Mutating a nanobody against a GntR-type helix-turn-helix domain

The binder covers a small patch of β-strands and neighbouring loops on an HTH gntR-type domain-containing protein from Actinocatenispora sera. This surface combines hydrophobic side chains with a positively charged rim. A structure prediction model, and no laboratory experiment, supplies all the structures and binding effects described here.

Target sequence: MNPDVPLYAWEQIRELIRGRVDDGTYQGKLPAEVDLAAELGVARGTVRHALTDLVAAGVLVSVRGLGYFVARNRP

Starting nanobody: QVQLVESGGGLVQAGGSLRLSCAASGSKFGFEQMGWYRQAPGKQREVVATSFLDGSTEYADSVKGRFTISRDNDKNTVDLQMNNLKPEDTADYYCRAVHVSGSLDVDIYWGQGTQVTVSS

Computed backbone of the complex, before any changes:
């Protein structure tokens, strides 16, 4: 990303969500896409883009029919 | 105790092939997802391929047509056949398994990784 140009909206949302995972705000199941979009004041597609990127990075896992979860090892 | 053990990594020339295997032990259940992630030095971990319980598969665009994921639900194993390898495929490869036991009970397991090095 060019340092003189802010991140795209989805990238800003991605970093916000990653931060919430890192600080323990999200520990298991995340809020639904629609609820996150409403909370964050962005289009649902923007939230999905951010969540999908985090799934690809292994930060989250997407489970069909259940939503998104923090991808942490469990004992 | 669930344990994932990867094998099959090593050094290979560009254009060559490797087959990675991952066996899950200590589980009395099947996994909704089993798959492979990779991480090159200085890069973010990325998904390579995922096999879902329903038999469907997903691949990263960078490996489509070259890599094939397969799993054996009876043995709880997942393999990754990697063909036409490129130096860009050099990374640590990690097995991942996902267990779904309820609407809020999703457990994620990672292996220790196996190194793949592709020389030009």

Both chains are numbered sequentially, without an antibody numbering scheme. At the start, the binder's CDR3 loop lies across target V61, V63 and F69, CDR2 meets target R64, and the framework touches target V55 to G58. Each variant is built from and compared with the reference, the best design so far. Mutations are always in the binder.

Variant 1. Q33E+S56G+L104N is expected to help. In CDR1, residue 33 moves its hydrogen bond from the backbone of target S62 to that of R64, while CDR2 residue 56 still only grazes R64. In CDR3, N104 replaces leucine's packing on target K29 with a hydrogen bond between backbones. Binder V100 gains contact with target L66, and framework Y37 and V47 lose contacts with target V55, A56 and G58. The credit cannot be divided, and all three mutations enter the reference.

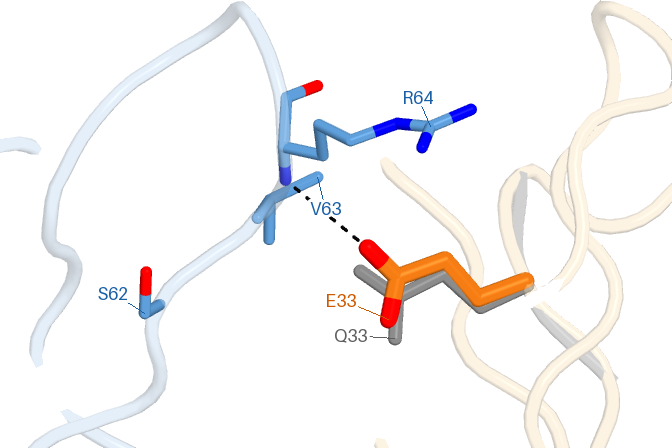
Q33E near target S62, V63 and R64, with the old binder laid onto the new pose; close-ups show the old side chain in gray, the new in orange and the target in blue. Only one of the repeated predictions is pictured each time, with dashes for its possible hydrogen bonds; the text follows the consensus of the predictions, so the two can differ.

Variant 2. With F52H+D107E, predicted binding is weaker. In the reference, F52 in CDR2 rests on target R64, and D107 in CDR3 forms a salt bridge with R72 while leaning on R74. The model cannot place the variant reliably. Either the smaller, more polar ring or the longer acid could be responsible.

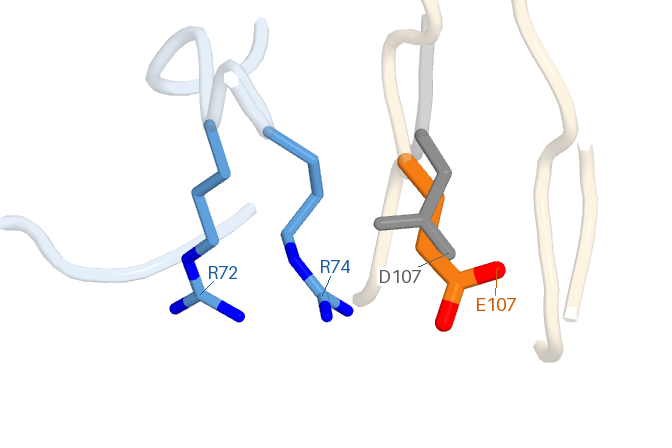
D107E with target R72 and R74.

Variant 3. D105N+I108R underperforms in silico. Both changes are in CDR3: asparagine removes the charge that pairs D105 with target R72, and arginine replaces an isoleucine that packs against V61, A71 and N73 and makes backbone hydrogen bonds with R72 and R74. The new arrangement is uncertain, but added positive charge plausibly suits this arginine-rich edge poorly.

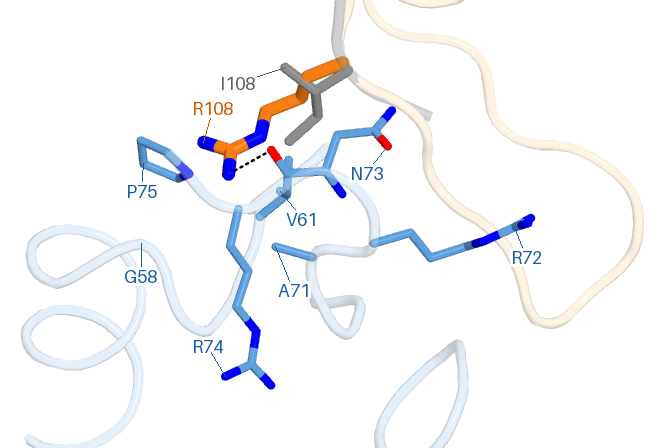
I108R among target G58, V61 and A71 to P75.

Variant 4. D54I+D105N+D107E is expected to hurt. All three aspartates form salt bridges in the reference, D54 from CDR2 with target R64 and the others with R72. The variant removes two charges and lengthens the third side chain, which may weaken the attraction, though no dependable complex emerges to check.

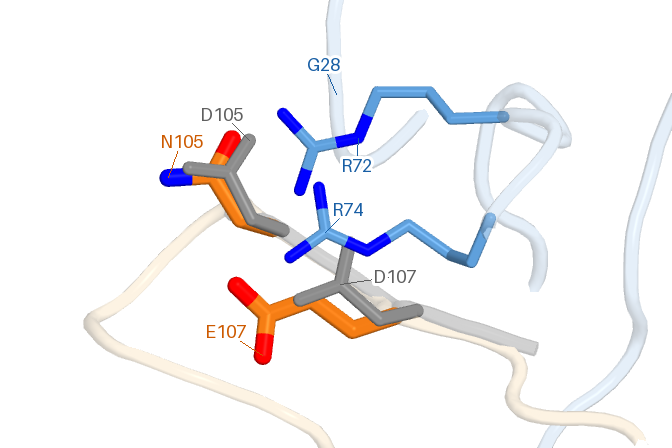
D107E and D105N with target G28, R72 and R74.

Variant 5. For E33L+I108D, predicted binding is much weaker, and the binder's position is unresolved. Leucine's side chain cannot make a hydrogen bond like the one from E33 to the backbone of target R64. Aspartate at 108 would bring charge against hydrophobic V61 and A71, a likely cost even with arginines nearby.

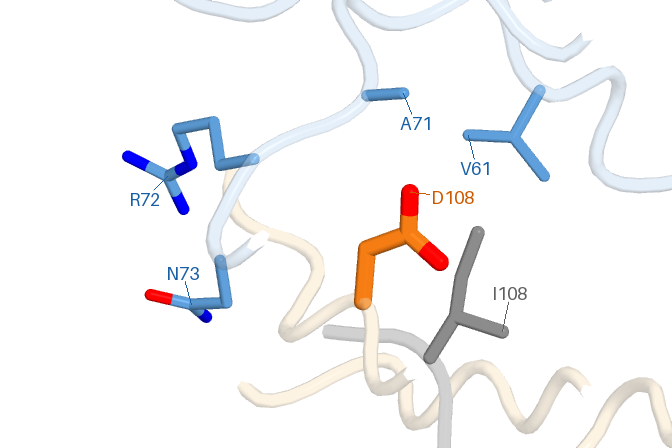
I108D with target V61, A71, R72 and N73.

Variant 6. F52E+D105M+I108W underperforms badly in silico. It removes the ring lying on target R64 and an acid paired with R72, and puts a bulky indole where isoleucine fits against V61. Crowding is possible, but without a trustworthy model of the complex the causes cannot be separated.

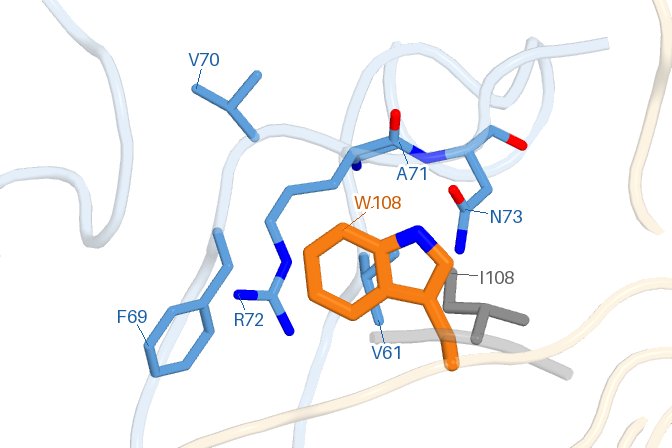
I108W with target V61 and F69 to N73.

Variant 7. D54N+D107E is expected to hurt substantially. Asparagine keeps the shape of D54 but lacks the charge for its salt bridge with target R64, and glutamate may overreach R72. The model finds no settled arrangement. Every variant with D107E has lost ground, though always alongside other mutations.

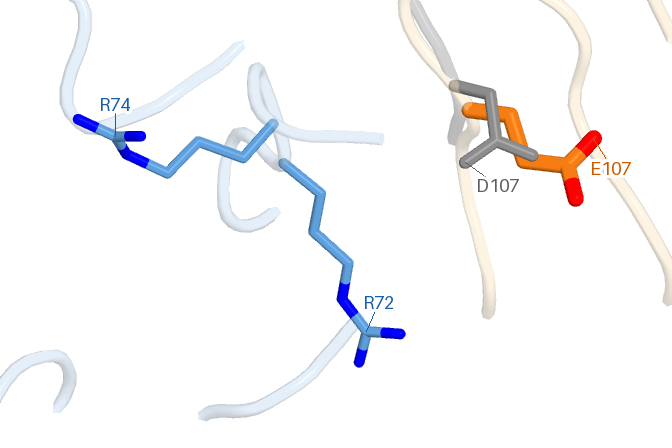
D107E beside target R72 and R74.

Variant 8. I108H alone makes predicted binding much weaker and leaves the placement in doubt. Here the effect belongs to one position. A flat, polar ring probably cannot reproduce isoleucine's packing against target V61 and A71, and may disturb the adjoining backbone bonds to R72 and R74.

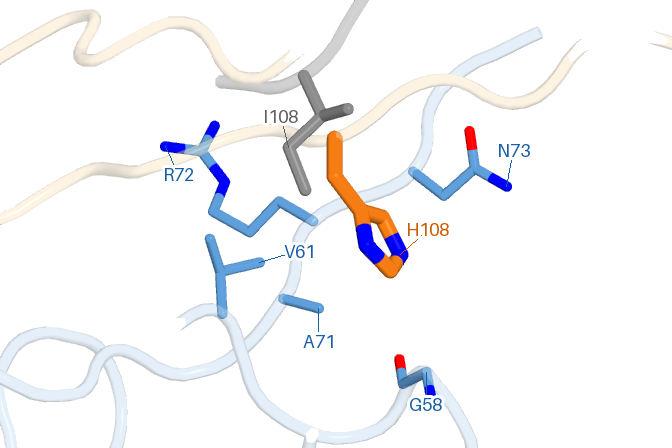
I108H with target G58, V61, A71, R72 and N73.

Variant 9. V106A outperforms the reference by a wide margin in silico. In CDR3, valine touches target V61, V63 and F69; alanine keeps only F69 but adds a backbone hydrogen bond with R72. Binder E32 now packs on V63, and V100 reaches F69. The smaller side chain seems to let the loop settle closer to the target. This variant becomes the reference.

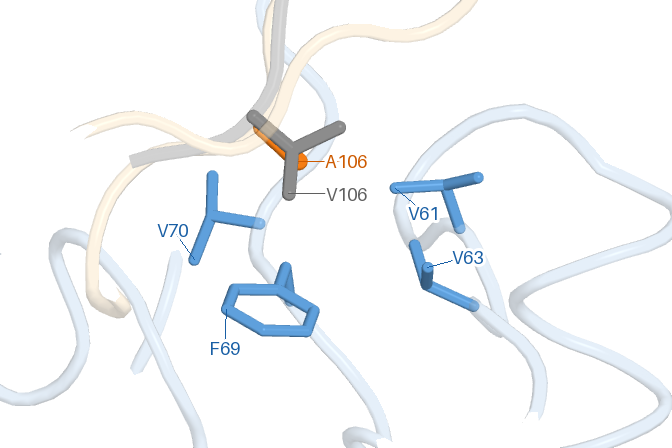
V106A with target V61, V63, F69 and V70.

Variant 10. Predicted binding is far weaker with F52Y+D54Y+I108S. The tyrosines add bulk beside target R64 and remove the D54 salt bridge, while serine offers little hydrophobic surface to V61 and A71. These explanations are tentative, since the model cannot dock the variant convincingly.

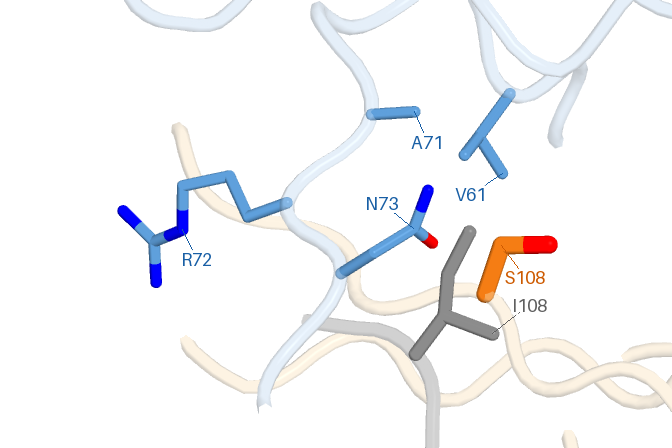
I108S with target V61, A71, R72 and N73.

Variant 11. V100L+Y109D is expected to hurt greatly. In the reference CDR3, V100 nestles among target V63, L66 and F69, and Y109 lies against R74. Leucine may be too long for its niche, or aspartate may fail to replace the ring's packing. The predicted complex is too uncertain to tell.

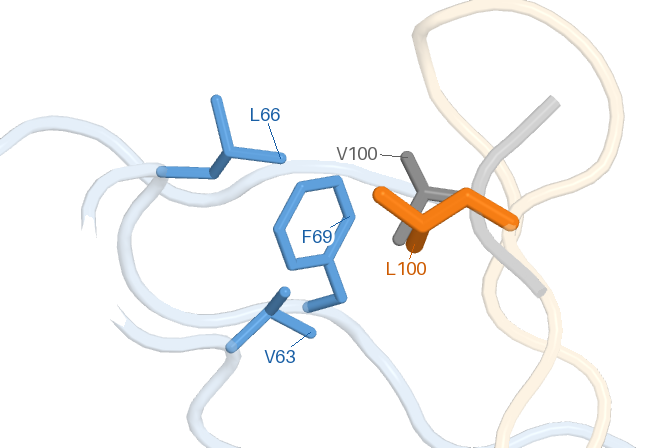
V100L with target V63, L66 and F69.

Variant 12. S101T underperforms in silico. Neither serine nor threonine at this CDR3 position touches the target consistently. Elsewhere, binder E33 gains packing on target V63 and W110 gains a hydrogen bond to N73, so the contacts do not explain the decline.

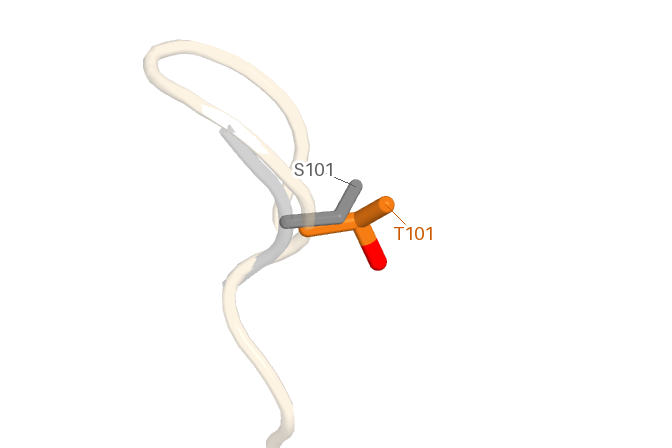
S101T, with no target residue close enough to draw.

Variant 13. With S103G+A106R, predicted binding is much weaker, and no reliable binding mode appears. S103 in CDR3 only brushes target K29 and F69, whereas A106 sits on F69 and bonds to the R72 backbone. A long, charged side chain there probably undoes the close fit, although glycine could also loosen the loop.

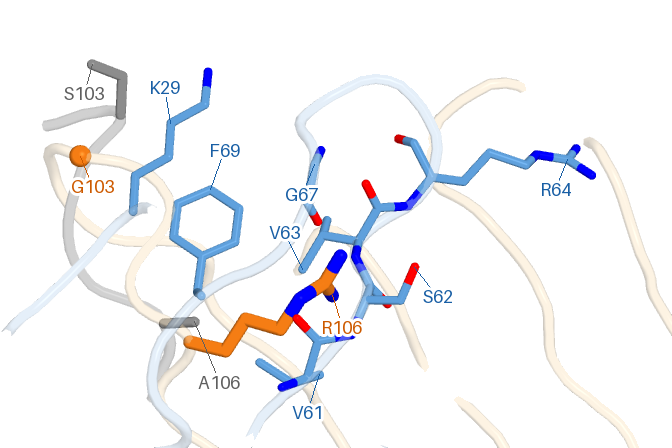
A106R and S103G laid onto the earlier design's pose, with target K29, V61 to R64, G67 and F69.

Variant 14. I108V leaves predicted binding about the same. Valine keeps the packing on target V61 and the backbone bonds with R72 and R74, but loses A71 and N73. Binder V98 gains packing on V61, and D107 on R72, perhaps compensating. The position appears to tolerate a smaller branched hydrophobe, but the reference keeps I108.

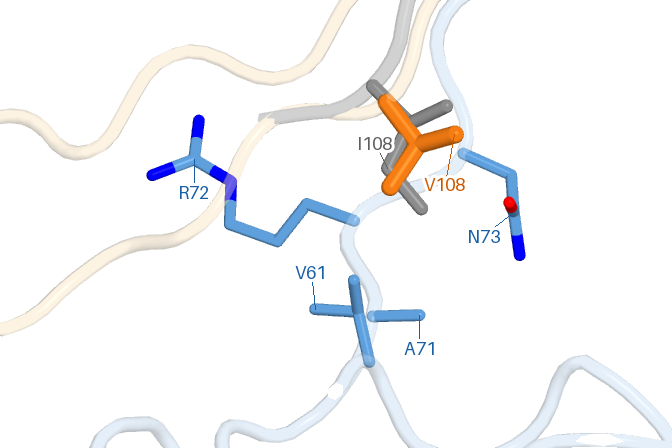
I108V with target V61, A71, R72 and N73.

Variant 15. V98I+D105Y is expected to help. In CDR3, residue 98 remains marginal, now skimming target V61 as well as V63. Y105 gives up the salt bridge but still packs on R72 and extends to Q27 and G28. That broader contact is a plausible source of the gain, though neither mutation is tried alone. Both are carried forward, showing that the charge at 105 is dispensable in this setting.

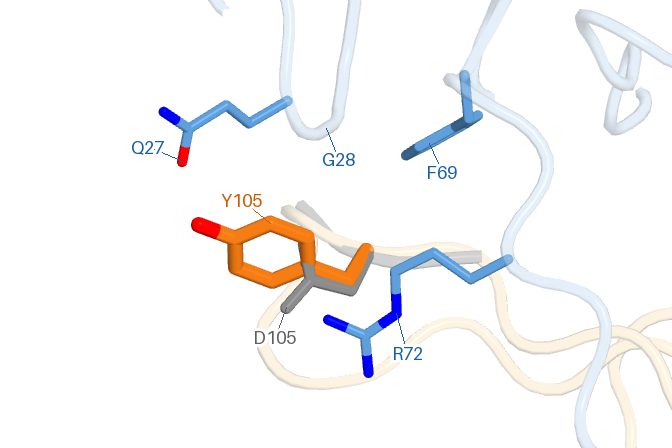
D105Y with target Q27, G28, F69 and R72.

Variant 16. E32N+I108V performs about as well as the reference in silico. In CDR1, E32 packs on target V63, whereas the shorter asparagine only grazes V63 and L66. V108 preserves the contacts with V61 and A71 and the backbone bonds, and binder I98 closes in on V61. Neither mutation is kept.

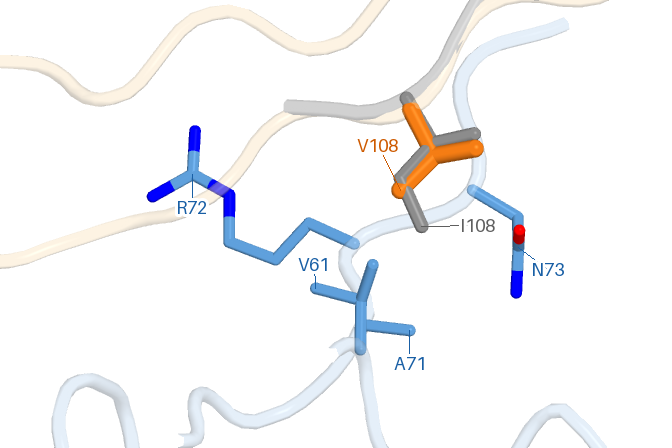
I108V beside target V61, A71, R72 and N73.

Variant 17. E32N by itself is expected to make little difference. Packing on target V63 again fades to a light touch on V63 and L66, suggesting that neither this contact nor the charge of E32 contributes much. The reference is unchanged.

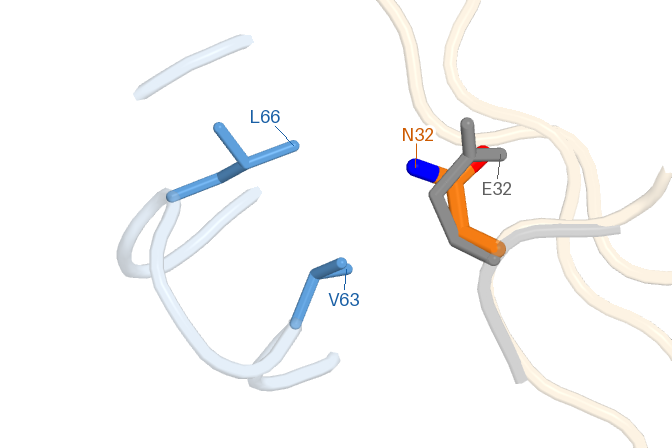
E32N with target V63 and L66.

Variant 18. E32P+G56E+D107R underperforms severely in silico, leaving the binder's orientation unclear. Proline constrains CDR1 beside target V63, and glutamate adds a side chain where glycine skirts R64. Arginine at 107 swaps a salt bridge for likely repulsion from R72 and R74, an obvious suspect but not an isolated one.

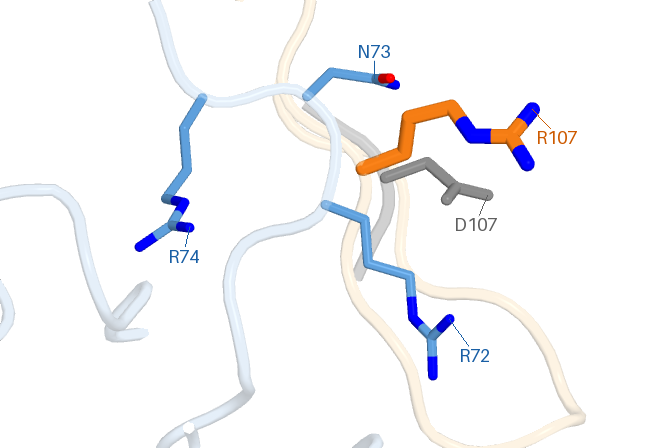
D107R with target R72, N73 and R74.

Variant 19. Predicted binding is much weaker for E33F+V100I. F33 packs on target V61 and V63 but loses the hydrogen bond to the R64 backbone. I100 keeps V63 and F69 but loses L66, and binder E32 leaves V63. New packing by binder I98 and A106 on V61, and N104 on K29, apparently cannot make up the loss.

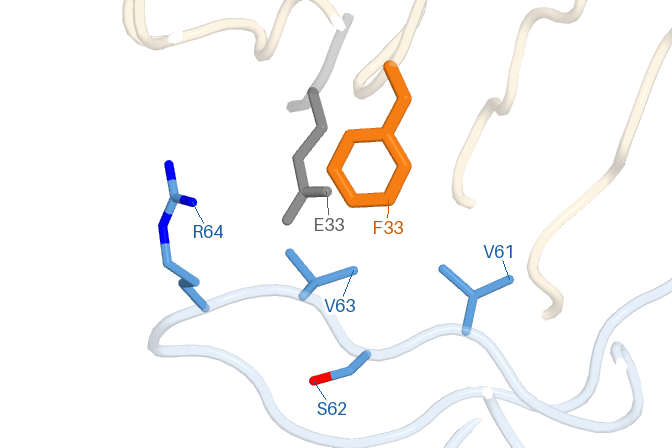
E33F with target V61, S62, V63 and R64.

The best design overall is variant 15, carrying Q33E+S56G+V98I+L104N+D105Y+V106A. Its predicted binding is far stronger than that of the starting nanobody, and its interface is modelled with confidence.

Final nanobody: QVQLVESGGGLVQAGGSLRLSCAASGSKFGFEEMGWYRQAPGKQREVVATSFLDGGTEYADSVKGRFTISRDNDKNTVDLQMNNLKPEDTADYYCRAIHVSGSNYADIYWGQGTQVTVSS

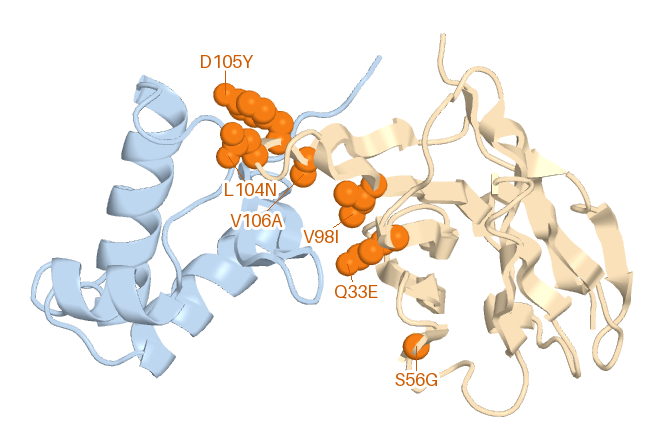
The final complex, with the target in pale blue, the binder in pale orange and side chains that differ from the start as orange spheres.

On this target, the predictions favor compact hydrophobic side chains in CDR3 and close backbone pairing. The clearest evidence comes from single mutations: alanine is preferred to valine at binder position 106, over target F69, and position 108 accepts isoleucine or valine against V61, but not histidine. Both positions make backbone hydrogen bonds with the target's R72 to R74 loop.

The other preferences rest on combined mutations and modelled contacts. Binder V100 fits among target V63, L66 and F69, and N104 pairs with the K29 backbone. The target's arginines suit a mix of acids and aromatic rings: binder D54, E58 and F52 at R64, with E33 bonding to its backbone, D107 and Y105 at R72, and Y109 at R74. Position 32 is more forgiving.

The predictions argue against enlarging binder positions 100 and 106, placing polar or bulky residues at 108, and introducing arginine near the basic rim. They also discourage trading the polar contacts of E33, D54 or D107 for others, since no variant that alters these residues improves on the reference.